Reading a nanobody interface on a Bacillaceae response regulator

The surface this nanobody covers combines a helix bearing hydrophobic side chains, a short strand with its adjoining loop, and a glutamate-rich helical stretch. It belongs to a DNA-binding response regulator from Bacillaceae.

Target sequence: MKEILVVEDEAIIRQGLKVLLEQVIGGYQVTEAKSGEEGIALFHQRIPHLIITDIRMGGMNGLTFISKVRQVSESIPVIILSGHSDFEYARTAMRYSITDYLLKPINRVELSETISNIFKEEEKEKAVTSVQFQKILKYIDDHLSHEITLKHIADYVYLNPQYIGQLFKTELNQTYTEYITAERLKRAKQLLKSTSLKVYEVAQLSGYKSPKHFMTVFKQEVGKTPVQYRKSHNI

Starting nanobody: QVQLQESGGGLVQPGGSLRLSCAASGSRFSINIMGWYRQAPGKQRELVAAIGRNGSTMYADSVKGRFTISRDNAKNTVYLQMNSLKPEDTAVYYCTARVYRVAYYYWGQGTQVTVSS

Co-folded model of the target and the binder:
Amino acid sequence: MKEILVVEDEAIIRQGLKVLLEQVIGGYQVTEAKSGEEGIALFHQRIPHLIITDIRMGGMNGLTFISKVRQVSESIPVIILSGHSDFEYARTAMRYSITDYLLKPINRVELSETISNIFKEEEKEKAVTSVQFQKILKYIDDHLSHEITLKHIADYVYLNPQYIGQLFKTELNQTYTEYITAERLKRAKQLLKSTSLKVYEVAQLSGYKSPKHFMTVFKQEVGKTPVQYRKSHNI
Amino acid sequence: QVQLQESGGGLVQPGGSLRLSCAASGSRFSINIMGWYRQAPGKQRELVAAIGRNGSTMYADSVKGRFTISRDNAKNTVYLQMNSLKPEDTAVYYCTARVYRVAYYYWGQGTQVTVSS
Repeated sequence: MKEILVVEDEAIIRQGLKVLLEQVIGGYQVTEAKSGEEGIALFHQRIPHLIITDIRMGGMNGLTFISKVRQVSESIPVIILSGHSDFEYARTAMRYSITDYLLKPINRVELSETISNIFKEEEKEKAVTSVQFQKILKYIDDHLSHEITLKHIADYVYLNPQYIGQLFKTELNQTYTEYITAERLKRAKQLLKSTSLKVYEVAQLSGYKSPKHFMTVFKQEVGKTPVQYRKSHNI
Repeated sequence: QVQLQESGGGLVQPGGSLRLSCAASGSRFSINIMGWYRQAPGKQRELVAAIGRNGSTMYADSVKGRFTISRDNAKNTVYLQMNSLKPEDTAVYYCTARVYRVAYYYWGQGTQVTVSS
């Protein structure tokens, strides 16, 4: 069930949105916040699938709230609710990766269609991201014995290096460097078990230019030297 | 790889009308917000009007009642109907588009609008 955070200081509007999304349209779970401060606290507690926020609110306004959300996530869809007289706020909000906006008073059909389109686009993007990430993994696997930098990966897949770093955190909960190290050691373990290659040859085939560095990393991460590892797994 | 193609600019007398159009192509994702900015010589670029995917509009105070923004989602095209044009509307008009999940706006090349007797 998709979770929607609704940030609106007017209780009638906020409660109306909750009823509309949960009962009339259905299929959503709404978390209410009556202020930007409450909204950001709830956001940190549990990240929603969609945020709907008013721009003009007492205390922390919608712009400040969106700014704080965007410090954590560029990807969460944000819909802004705007009054006719809110042009300057809306103009400024357009600088903060907002997904769409709705003019008050809110039409039920327009809200339903806007949300439905956002989640359709999110599913499409999720499929594209999965394909892109598999290309990144294949590139790393194909070049494991050579130098690999974020720039090398970015040039191959035509993506921003910072975004690639985020993909490793999102998909694998690790850095690209940690991933490469793990894959290189996995290759080294296979070579040690299945061949009679010398340690320096194993290091080279696993992407290490320095056998000394390889032995240090291998012992640190595996808990044994390459020679000790081979002895304990020799078939 | 979104591309924006503007058309409809030109020379017009004060009180006249022009209709700008801008077609977006090359997007794999929905184009959520479209709009028009303008820049007069030596001035900062300013937002004129914007329109959300559902048709919600916003206008700068200087153009309210004279300009109408609209869009055709099937064609990914935004329009600006400019009526009662004044000399101070003279500027290069730029089309913009915000694509789903892209953190920045795409910009057209601009089209010149000149209001002069």

Residues are numbered sequentially along each chain, not by an antibody convention. None of these binders has been made or tested, and all structures and binding effects are predictions. Each mutant is compared with the incumbent, the best design so far.

What does reversing a CDR3 charge with R98E do? The swap is predicted to be harmful. The binder's Arg98 rests against the target's loop residue Ser97, whereas the mutant cannot be placed reliably. A shorter, acidic side chain may suit this loop poorly.

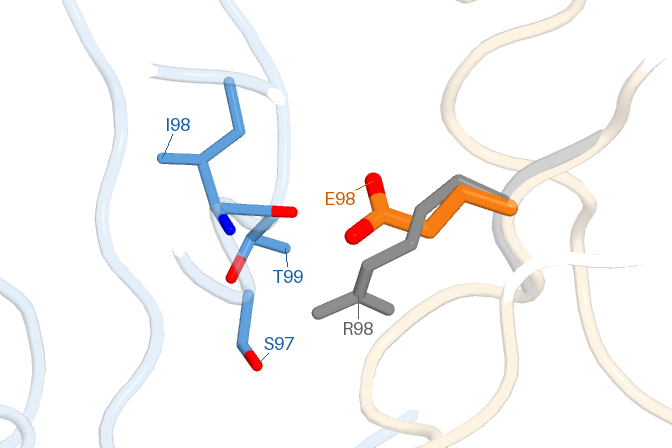
R98E overlaid on the earlier pose near Ser97, Ile98 and Thr99, with the old side chain gray, the new one orange and target residues blue. Here and below, any dashes link polar atoms that lie close in one sampled model; the text counts only contacts that most of the models share.

How does I33F fare in CDR1? It ranks lower. The binder's Ile33 makes hydrophobic contact with the target's Met94 and Ile98. Phenylalanine is hydrophobic too, but its rigid ring may be too bulky here; the mutant's pose is too uncertain to confirm that.

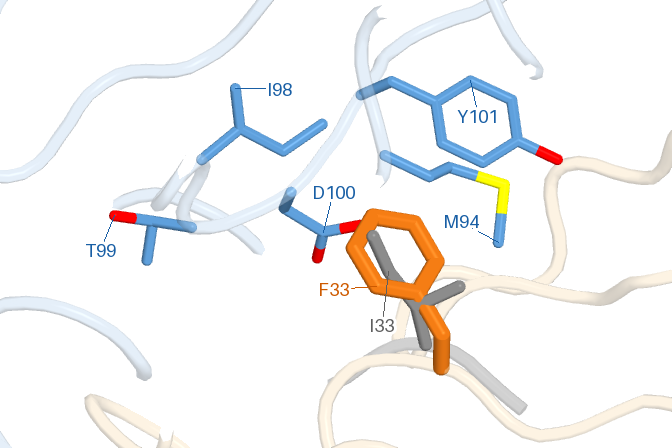
I33F beside the target's Met94, Ile98 and Tyr101.

What happens when S56I in CDR2 accompanies R98E? The modelled interface deteriorates, with no dependable pose. The binder's Ser56 lies along the target's strand, hydrogen-bonding with Tyr101 and the Leu103 backbone. Isoleucine has no hydroxyl to offer, but R98E is unfavorable alone, so the effect of S56I remains unknown.

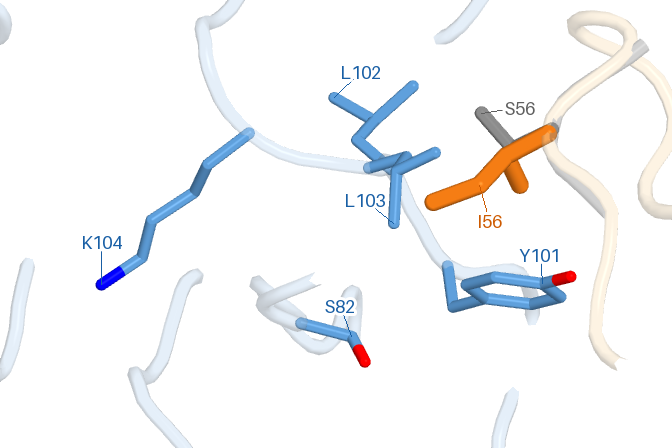
S56I overlaid on the earlier pose near the target's Tyr101, Leu102 and Leu103.

What about N32L in CDR1? This mutant ranks lower. The binder's Asn32 hydrogen-bonds to the backbone of the target's Thr99, which leucine's similarly sized but nonpolar side chain cannot do. That loss is a plausible cause, although no trustworthy pose emerges.

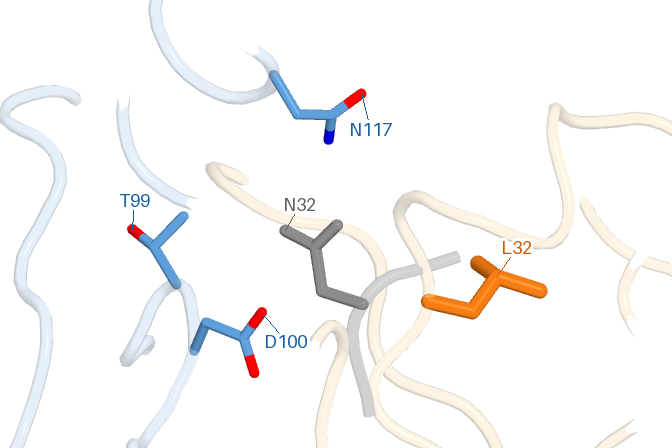
N32L overlaid on the earlier pose near the target's Thr99 and Asp100.

Where does pairing G52S in CDR2 with R101K in CDR3 lead? The modelled interface improves, and this mutant becomes the incumbent. The binder's Gly52 only grazes the strand, while Ser52 presses against the target's Tyr101 and makes a backbone hydrogen bond with it. The binder's Lys101 keeps arginine's contact with the target's Ser75 and salt bridge to Glu125. Some strand contacts from the binder's Asn54 and Ser56 disappear. Serine's added contact could explain the gain, but neither swap is tested alone.

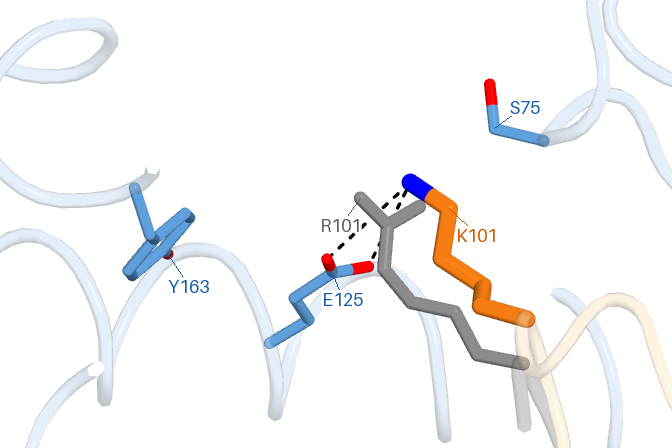
R101K beside the target's Ser75 and Glu125.

How does N54V in CDR2 compare? It ranks far higher and is carried forward. In the incumbent, the binder's Asn54 hydrogen-bonds to the target's Thr114 and the Glu110 backbone. Valine gives up those bonds and nestles against Glu110 and Glu113, perhaps fitting the nonpolar stems of their side chains. The large gain comes even though the binder's Arg98 now sits near the target's like-charged Arg70.

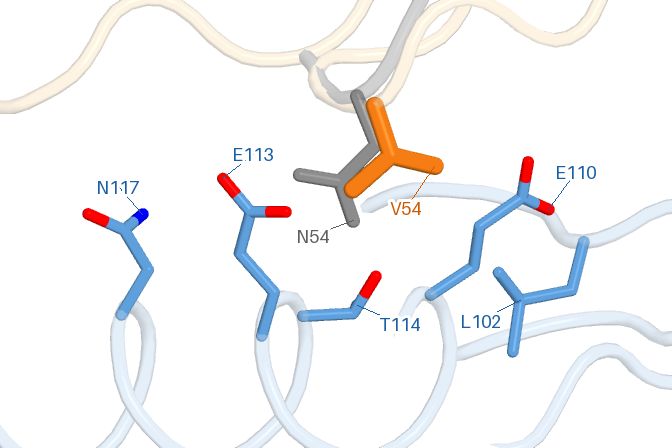
N54V beside the target's Glu110, Glu113 and Thr114.

What follows from the neighboring CDR2 swaps R53P and V54I? The modelled interface deteriorates sharply. The binder's Arg53 makes a backbone hydrogen bond with the target's Asp100 and touches Asn117; the mutant has no credible pose. Proline lacks a backbone NH and restricts the loop's shape, while isoleucine adds bulk against the glutamates. Either could be responsible.

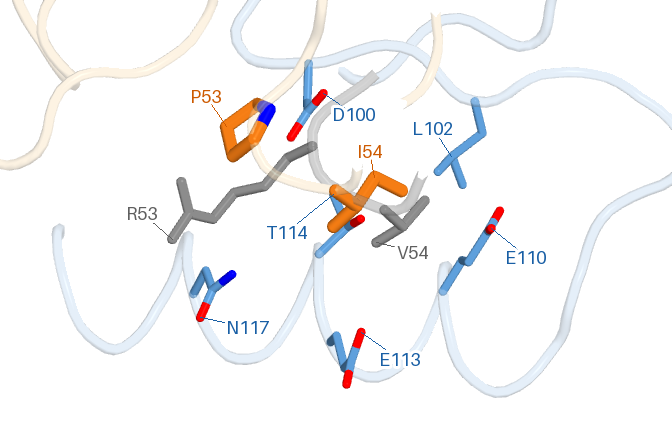
R53P and V54I near the target's Asp100, Glu110, Glu113 and Asn117.

What do R98F and Y105E do together in CDR3? They are predicted to be harmful. The binder's Arg98 now hydrogen-bonds to the backbone of the target's Ser97 and Ile98; phenylalanine cannot, and leans on Met94 instead. Glu105 loses tyrosine's contact and backbone-directed hydrogen bond with that methionine. The binder's Arg53 also loses its bond to Asp100. These losses may outweigh relief from repulsion by the target's Arg70, though the two swaps cannot be separated.

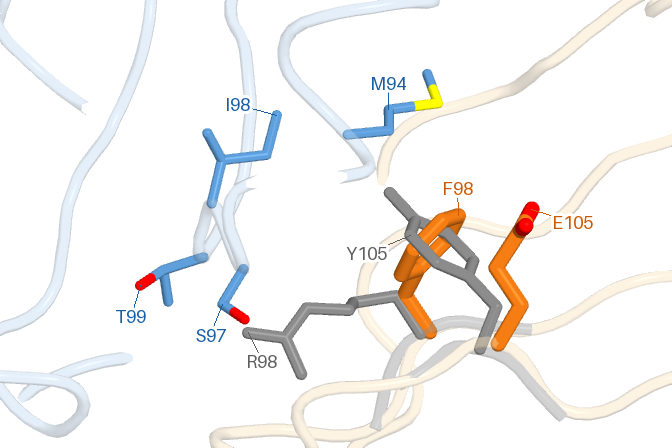
R98F and Y105E near the target's Met94, Ser97 and Ile98.

How do R28Y in CDR1 and T57A in CDR2 perform? The pair ranks higher and joins the incumbent. The binder's Tyr28 keeps the backbone hydrogen bond to the target's Lys124 and adds packing against Lys124 and Val128. A neutral ring plausibly suits that lysine better than another positive charge does. Binder position 57 stays peripheral, while Met58 gains contact with the target's Leu103. The credit belongs to the pair.

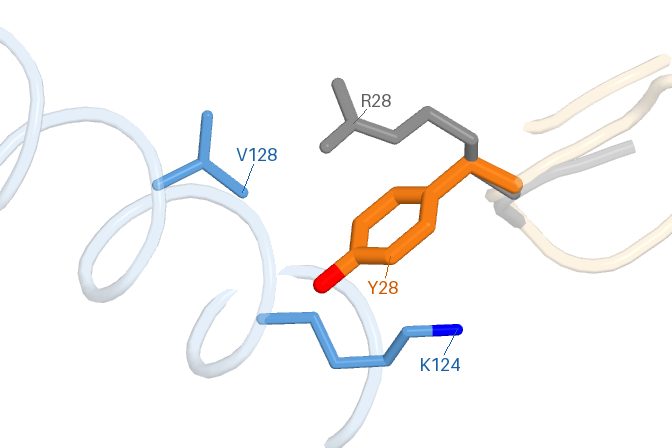
R28Y beside the target's Lys124 and Val128.

What is the effect of V54K? The mutant ranks lower. The binder's Lys54 still touches the target's Glu110 and Glu113, and even adds a salt bridge to Glu113, so the contacts do not explain the drop. Immobilizing and partly desolvating a long, charged side chain may cost more than the bridge returns.

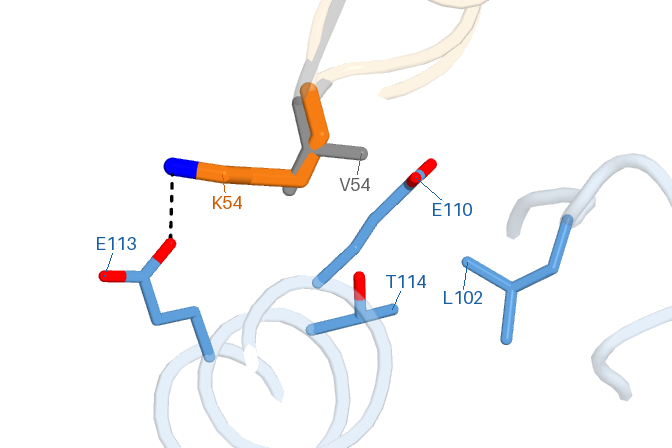
V54K beside the target's Glu110 and Glu113.

What does Y105I do in CDR3? It is predicted to be helpful and is kept. Isoleucine only brushes the target's Met94, giving up tyrosine's hydrogen bond. However, the binder's Ile33 gains packing on Met94, and Arg98 trades its bond to the target's Ser97 backbone for bonds to the Met94 and Tyr96 backbones. The binder's Arg53 loses contact with Asn117. Removing the ring may let neighboring residues settle more favorably.

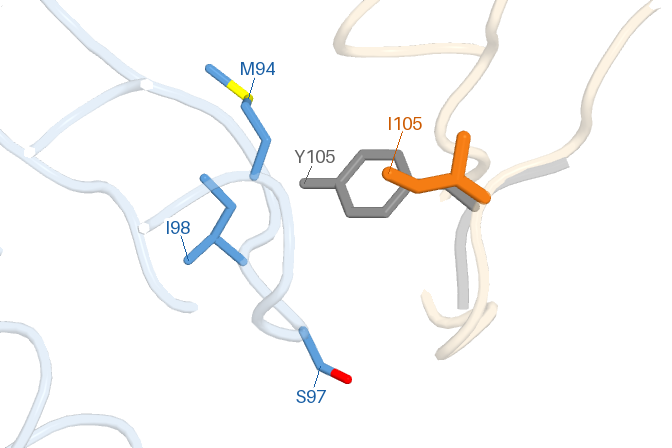
Y105I near the target's Met94, Ser97 and Ile98.

Does trimming that side chain with I105V matter? The swap is predicted to be harmless but no help, so the incumbent stays. Valine makes no lasting target contact. Hydrogen bonds from the binder's Arg98 to the target's Ile98, and from Ala103 to Ser97, also vanish, apparently at little cost.

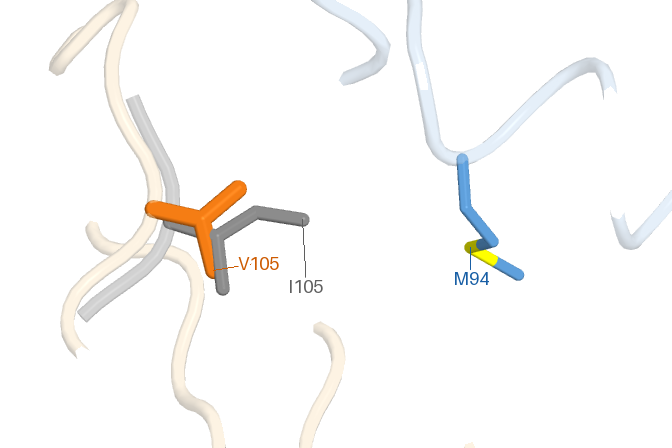
I105V near the target's Met94.

How does adding a hydroxyl with F29Y in CDR1 turn out? The ranking is essentially unchanged, and phenylalanine stays. The binder's Phe29 lies against the target's Lys124 and Glu125, while tyrosine touches only Lys124. Neither the hydroxyl nor the lost contact seems to matter much.

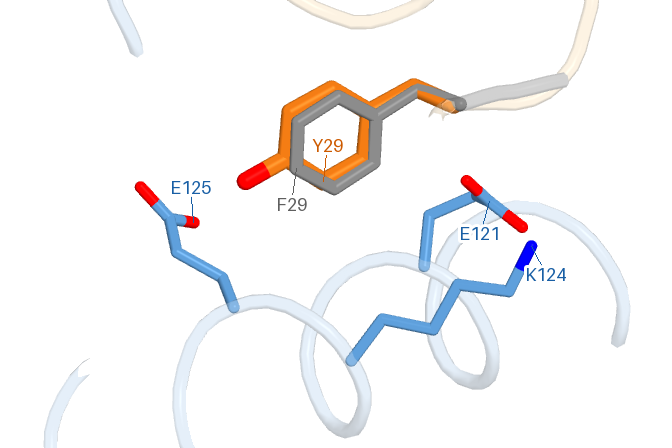
F29Y beside the target's Lys124 and Glu125.

What about I105L? It ranks about level with the incumbent, which is retained. Leucine loses isoleucine's faint contact with the target's Met94. Three aliphatic residues performing alike suggests that this position contributes little directly.

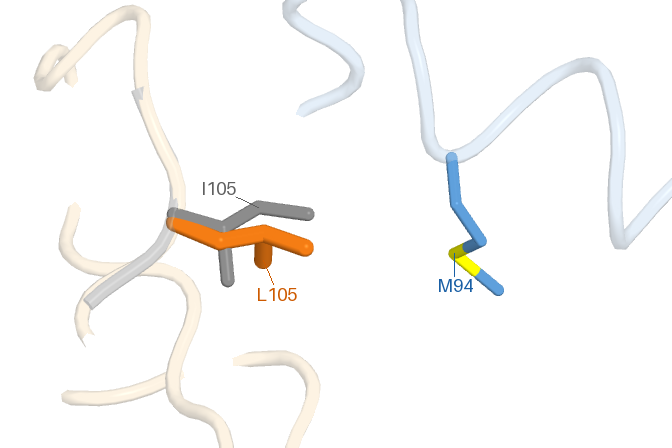
I105L near the target's Met94.

The best design carries R28Y, G52S, N54V, T57A, R101K and Y105I. It ranks far above the start, and its interface is predicted with confidence.

Final nanobody: QVQLQESGGGLVQPGGSLRLSCAASGSYFSINIMGWYRQAPGKQRELVAAISRVGSAMYADSVKGRFTISRDNAKNTVYLQMNSLKPEDTAVYYCTARVYKVAYIYWGQGTQVTVSS

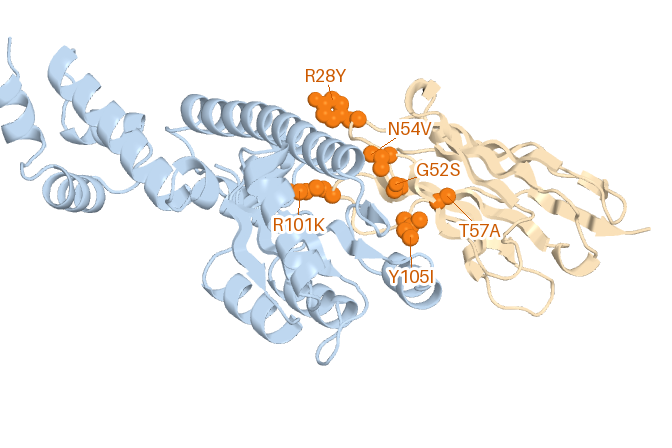
The final complex, with the target pale blue, the binder pale orange and side chains that differ from the start as orange spheres.

What does this target want from a binder? The predictions favor backbone hydrogen bonds from CDR2 to the target's Asp100 and Tyr101, with compact, nonpolar valine at binder position 54 against Glu110 and Glu113. Along the target's loop and adjoining helix end, they favor the binder's Asn32 and Arg98 as hydrogen-bonding partners and Ile33 for hydrophobic packing, with a modest aliphatic residue at 105.

The preferred model also places aromatic rings at binder positions 28 and 29 against the target's Lys124, and a positive charge at 101 beside Glu125. The binder's Leu47, Met58 and Ala60 cover the target's Phe87, though none is varied here.

The predictions discourage leucine at binder position 32, phenylalanine at 33, lysine at 54 and glutamate at 98, as well as R53P with V54I and R98F with Y105E. On this surface, an extra salt bridge or hydrogen bond does not by itself guarantee better predicted binding.